A nanobody against an Aquitalea rhodanese-like protein

How does a binder grip a surface where nonpolar side chains sit among charged groups and exposed backbone? This site on the rhodanese-like domain-containing protein from Aquitalea spans helices and loops, mixing prolines and a leucine with glutamates. A binder must cover the nonpolar parts while supplying partners for the polar groups it takes away from water.

Target sequence: MKHLFGALLGGVTAAAFAHRLLSGSSRLVIDVSSSEEFHAEHIPGARSLPLEQLEQQAASTIPTPETPFTLYCRTGERARLAAARLRSLGYTHIESVSGMHEAMQKLHQLL

Starting nanobody: QVQLQESGGGLVQPGGSLRLSCAASGTINSLSWMGWYRQAPGKERELVASIHPKSPPTYAESVEGRFTISRDNVKNTLYLQMNSLKPEDTAMYYCRDYGSNSWGQGTQVTVSS

Backbone model:
């Protein structure tokens, strides 16, 4: 499953990608897919925050209201709904909202 | 919408204490972040502290250890306990509700001999 990201990761392992993500720009990456979808496949280093659990779990995942972060889900539709919900909870720095493939491409360019 | 009203400001000597209150009314989301900001004359408004019911509070480095933010969700009131006050804490203090992007009108704190 995680090896399906090989081409998108530019030939690095998922573990090496996660390490670079967490060590680099300090960019927080949030997967709003269901827990089942997250466990099946997710961006290495991403944190799980399912759309249905935003009100209960956002504060334990995103430490401050001004923390910058990227939102994604498999296709981007859930991520758009999650972004609206997170803004109403007071999160002010949602830097990107997209599907998984687009998010991977953007993060690969930054790392 | 959310309406915010600050109170508790005033004149205090260095080393003194004040407790600010921010009463919230209207369509309140108890799971929204709230915070205190301050603006000294000639300076930009800066974040002092922020709070969420399910997260530890955050503090500006300049006030950590001296200020404590707290929130009473039953009374819909945000507090800022300010201890060991210094002249550089002199500012207009504003309450913010992040979810509605609402601000209060401010309460003045002046720390002077």

All structures and binding outcomes here are computed, and none has been measured. Residues are numbered sequentially along each chain, not by an antibody convention.

In the starting model, binder Trp33 in CDR1 lies against target Pro63, Thr64, Pro65 and Tyr91. CDR2 meets the target between Gln56 and Pro65, CDR3 reaches Pro65 and Gly90, and the binder's framework Tyr37 hydrogen-bonds to target Glu66. Each mutant is made from the current lead, initially this design, and compared with it.

Is S55A bad news for binding?

Result: No, predicted binding rises, and S55A is carried forward. In CDR2, binder Ser55 rests against target Ala59, whereas alanine only grazes it. Shedding a hydroxyl beside a nonpolar methyl group may help, though the contacts alone do not explain the gain.

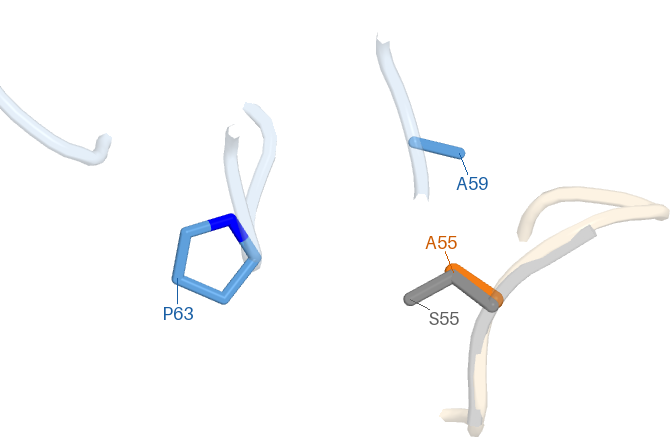
S55A near target Ala59 and Pro63, with the old side chain gray, the new one orange and target residues blue. In every panel, a dashed line is a polar contact in that particular model; the text counts only contacts that most of the models share.

Would you expect W33F to help the binder engage the target?

Result: No, it should greatly hinder engagement in the prediction, and the lead stands. Besides its packing, binder Trp33 makes a hydrogen bond to target Tyr91 and a backbone-to-backbone one with Leu89. Phenylalanine yields no reliable bound arrangement, perhaps because its ring is smaller and lacks the indole NH.

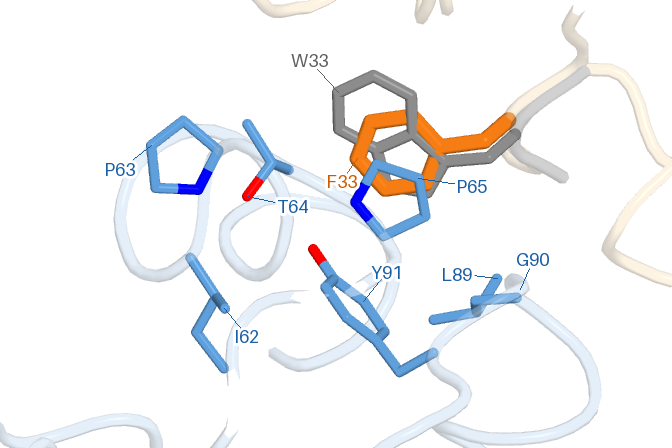
W33F beside target Pro63, Pro65, Leu89 and Tyr91.

What is the expected outcome of T58N relative to the current lead?

Result: Predicted binding improves, so T58N joins S55A in the lead. Both threonine and asparagine at this CDR2 position sit against target Thr64. The longer amide may suit the polar edge of that loop better, but no new contact accounts for the gain.

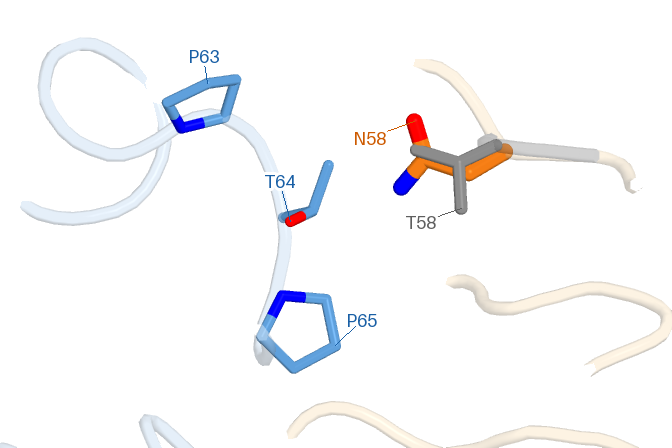
T58N beside target Pro63, Thr64 and Pro65.

What is your verdict on G99I: tighter, looser or the same?

Result: Much looser in the model, so glycine stays. In CDR3, binder Gly99 skims target Arg87 through Gly90. Isoleucine presses on target Leu89, and CDR2 gains contacts with Ala59 and the Pro63 backbone. However, binder Leu31 leaves target Glu55, while binder Trp33 loses its backbone bond to Leu89 and its packing on Tyr91. The added bulk seems to shift the binder.

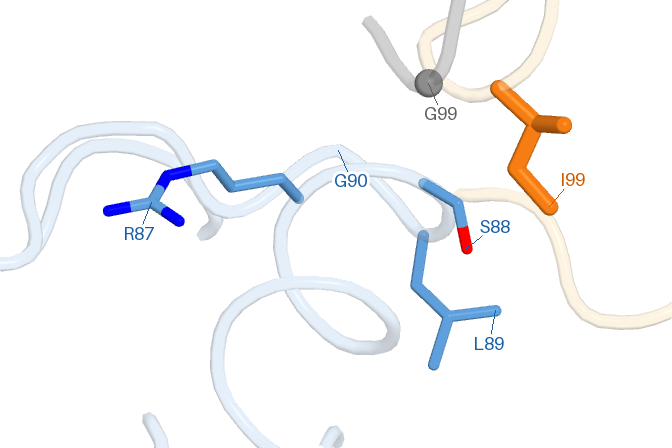
G99I facing target Arg87 through Gly90.

Does S50G spell trouble for binding?

Result: Yes, predicted binding suffers badly, and the lead is unchanged. Binder Ser50 in CDR2 sits against target Pro65, and with glycine the complex cannot be modelled confidently. Removing the side chain may leave a gap or make the binder's backbone too flexible.

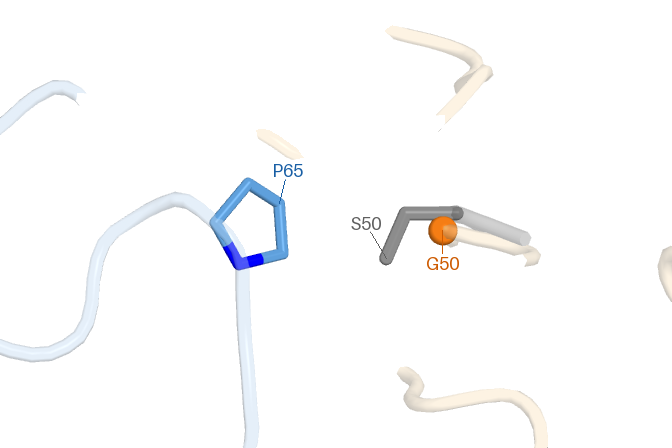
S50G next to target Pro65.

Should S32F help the binder engage?

Result: No, it is predicted to hinder engagement and is dropped. Binder Ser32 in CDR1 lightly touches target Ser88, Leu89 and Gly90. Phenylalanine leans on Leu89, but binder Trp33 loses its backbone bond there and binder Leu31 parts from target Glu55. The ring may displace its neighbours.

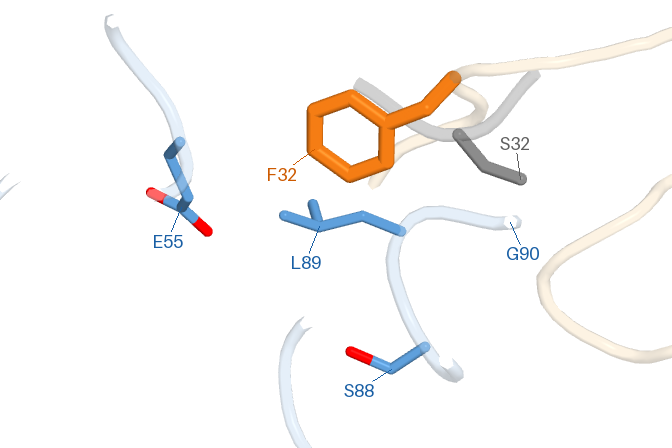
S32F among target Glu55, Ser88, Leu89 and Gly90.

How is Y98D expected to compare with the current lead?

Result: Predicted binding is severely impaired, so tyrosine remains. Binder Tyr98 in CDR3 covers target Pro65, Glu66 and Gly90 and hydrogen-bonds to Glu66. Aspartate gives no dependable placement, plausibly because it removes the ring and brings a negative charge toward that glutamate.

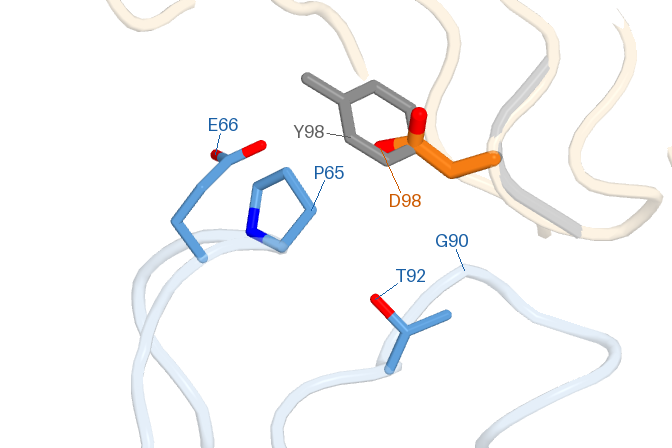
Y98D near target Pro65, Glu66, Gly90 and Thr92.

Does W33Y make binding tighter, looser or no different?

Result: Far looser by prediction, and the lead keeps Trp33. No trustworthy bound structure emerges. Tyrosine is aromatic and can donate a hydrogen bond, but its shape probably cannot reproduce both tryptophan's packing on target Pro63 through Pro65 and its bond to Tyr91.

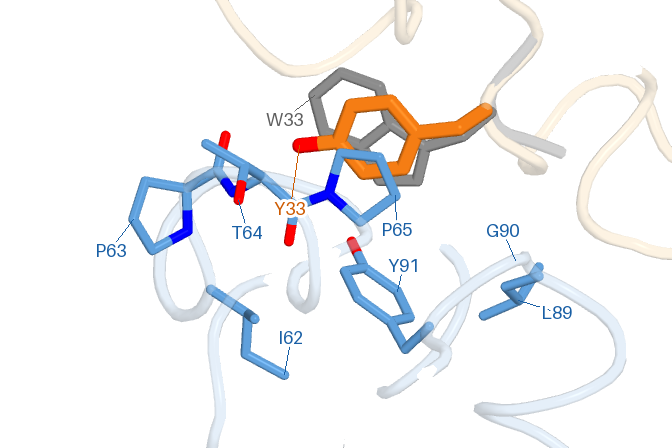
W33Y laid onto the earlier design's pose, near target Pro63, Pro65 and Tyr91.

Is N29S bad news for the interaction?

Result: Yes, computed binding falls sharply, and asparagine is kept. Binder Asn29 in CDR1 brushes target Ser88 and Leu89, while the shorter serine holds no consistent contact. Reach may matter, although so light a contact hardly explains so large a loss.

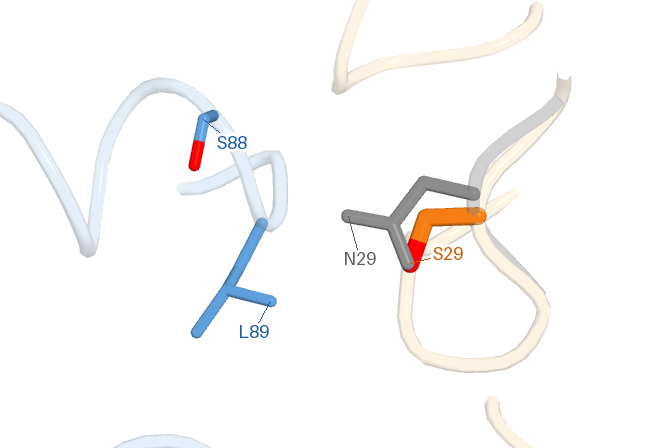
N29S near target Ser88 and Leu89.

Would you expect S32H to aid engagement?

Result: No, modelled engagement is much poorer, and the lead stands. Histidine turns serine's light touch on target Leu89 into packing. As with phenylalanine, binder Trp33 loses its backbone bond and binder Leu31 loses target Glu55, again suggesting that a ring disturbs CDR1.

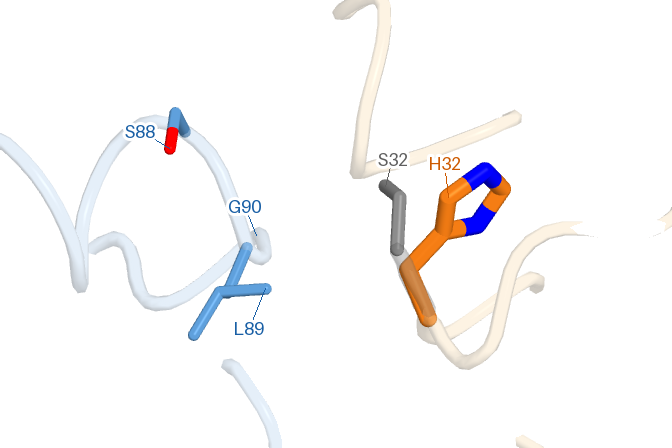
S32H beside target Ser88, Leu89 and Gly90.

What outcome is likely for N58S against the current lead?

Result: Predicted binding is greatly impaired, so asparagine stays. Binder Asn58 rests on target Thr64, which serine scarcely reaches. Both side chains are polar, so length or the amide itself may make the difference.

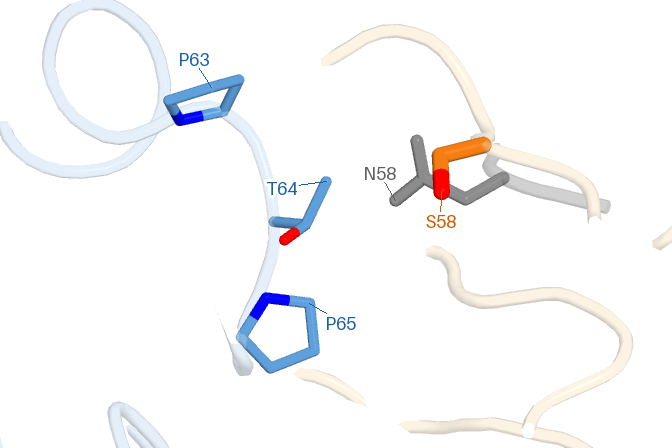
N58S beside target Pro63, Thr64 and Pro65.

Tighter, looser or the same with S32N?

Result: Much looser in the prediction, and the mutant is set aside. Asparagine grazes target Ser88, Leu89 and Gly90 just as serine does. Binder Ala55 even gains packing on target Ala59, and binder Asn58 a hydrogen bond to the target's Pro63 backbone. These contacts do not explain the loss.

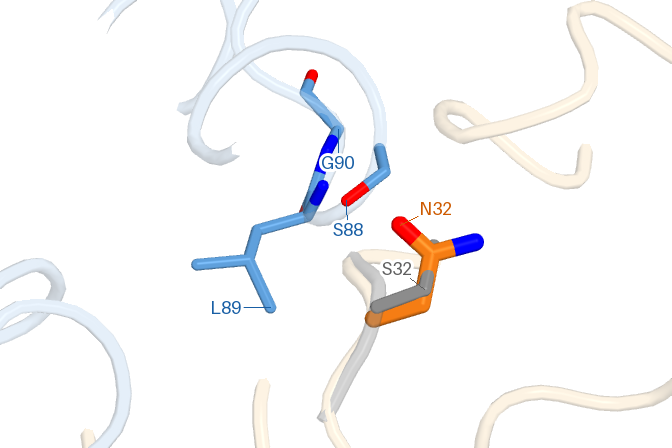
S32N facing target Ser88, Leu89 and Gly90.

Does W33V hurt binding?

Result: Yes, predicted binding suffers heavily, and the lead is unchanged. The mutant finds no convincing position on the target. Valine is nonpolar but short and branched, and presumably cannot bridge target Pro63 and Tyr91 as binder Trp33 does.

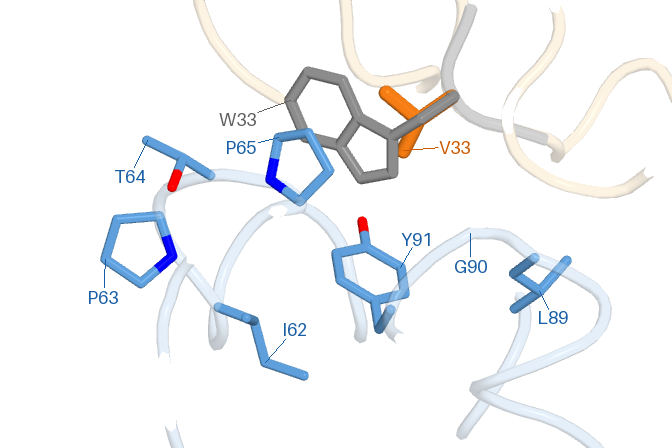
W33V near target Pro63, Pro65, Leu89 and Tyr91.

Would S32T help the binder engage the target?

Result: No, it is expected to hinder engagement greatly, so serine remains. Threonine goes beyond serine's light contact, packing against target Leu89 and hydrogen-bonding to its backbone, while binder Tyr98 gains target Thr92. Yet binder Trp33 loses its own backbone bond to Leu89. Even one extra methyl group seems to alter how this loop sits.

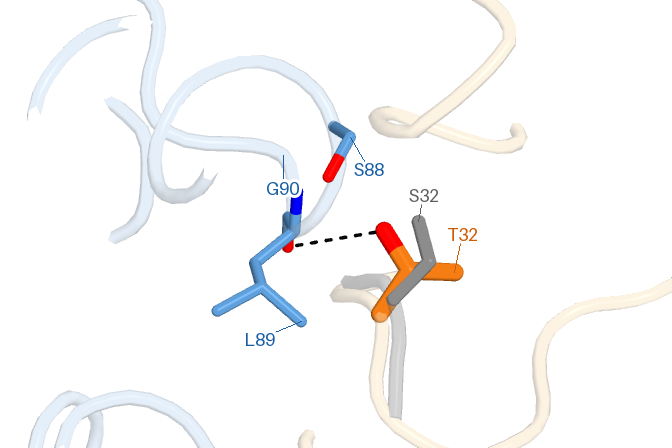
S32T next to target Ser88, Leu89 and Gly90.

How should L31D fare relative to the current lead?

Result: Computed binding is strongly impaired, and leucine is retained. Binder Leu31 in CDR1 lies against target Glu55, whereas aspartate only brushes Leu89. Binder Ser32 and Asn58 gain hydrogen bonds to the target backbone, and binder Tyr98 meets target Thr92. Lost packing and repulsion from Glu55 probably outweigh these additions.

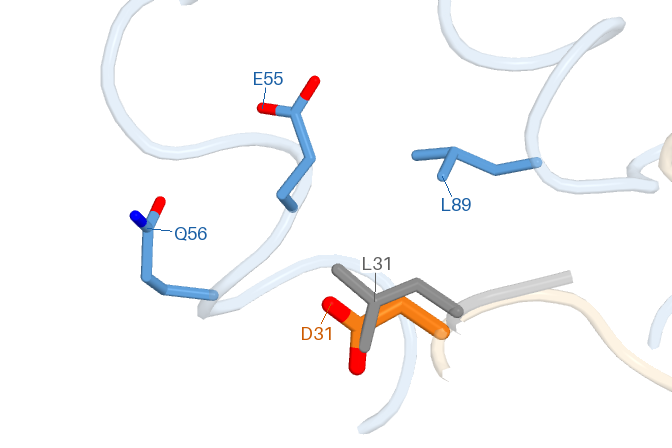
L31D among target Glu55, Gln56 and Leu89.

What is the verdict on Y98H: tighter, looser or unchanged?

Result: Far looser in the model, so the lead keeps Tyr98. Histidine still covers target Pro65 and Gly90 but gives up both the packing and the hydrogen bond with Glu66. This suggests that the reach of tyrosine's hydroxyl matters as well as its ring.

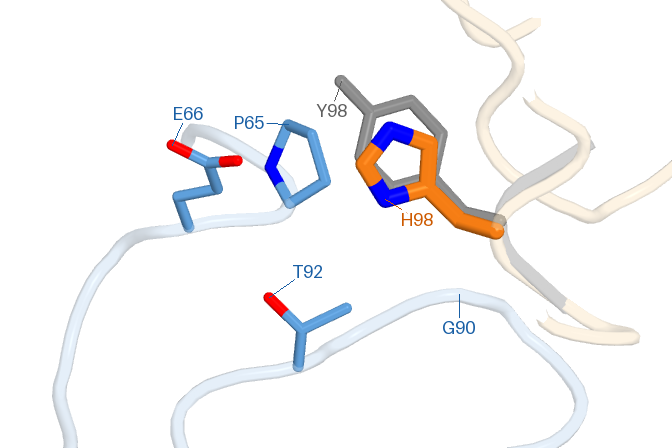
Y98H near target Pro65, Glu66, Gly90 and Thr92.

Is H52N bad news for binding?

Result: No, predicted binding rises, and H52N enters the lead. Binder His52 in CDR2 presses against target Ala59, while asparagine only skims it. A smaller side chain may let the loop settle more comfortably, though the contacts do not establish this.

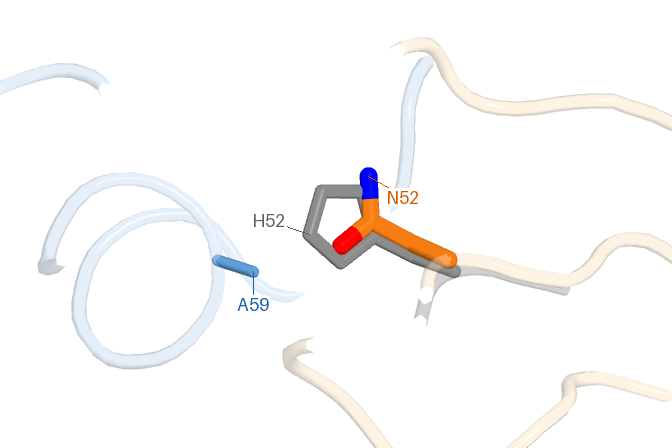
H52N next to target Ala59.

With H52N in place, would you expect N58S to help?

Result: No, it is predicted to hinder engagement, and asparagine stays. In this lead, binder Asn58 lightly touches target Pro63, Thor64 and Pro65. Serine grazes only Thr64, and binder Tyr98 loses its hydrogen bond to target Glu66, so asparagine may help align the binder along this loop.

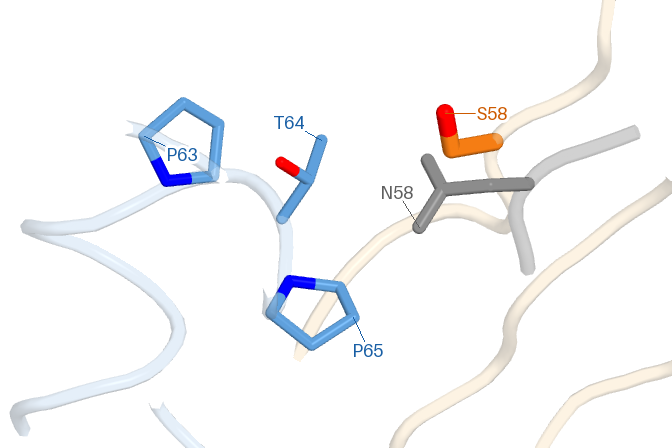
N58S facing target Pro63, Thr64 and Pro65.

The best design overall carries S55A, T58N and H52N, all in CDR2. Its predicted binding is far better than that of the starting nanobody, and its interface is modelled with moderate confidence.

Final nanobody: QVQLQESGGGLVQPGGSLRLSCAASGTINSLSWMGWYRQAPGKERELVASINPKAPPNYAESVEGRFTISRDNVKNTLYLQMNSLKPEDTAMYYCRDYGSNSWGQGTQVTVSS

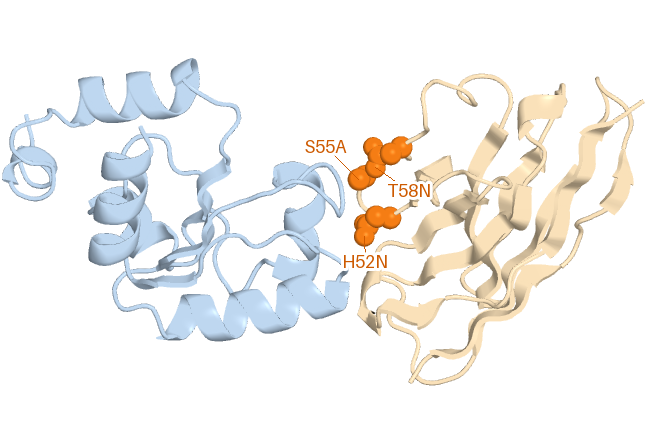
The whole final complex, with the target pale blue, the binder pale orange and the H52N, S55A and T58N side chains as orange spheres.

What does this target want from a binder? The predictions favor two aromatic anchors around target Pro65: tryptophan at binder position 33, hydrogen-bonded to target Tyr91 and the Leu89 backbone, and tyrosine at 98, reaching target Glu66. Around them, they favor binder Leu31 against target Glu55, binder Ser50 against Pro65, and binder Asn29, which bonds to the target's Ser88 backbone in the final model. Binder Tyr37 and Lys54 hydrogen-bond to target Glu66 and Gln56 respectively, but their importance is untested.

In CDR2, the predictions favor compact residues facing target Ala59, with asparagine at 52 and alanine at 55, and prefer asparagine to threonine or serine at 58. They disfavor shrinking either anchor, removing the side chain at 50, placing aspartate near the target's glutamates, and enlarging binder Ser32 or Gly99, even when the larger residue adds contacts.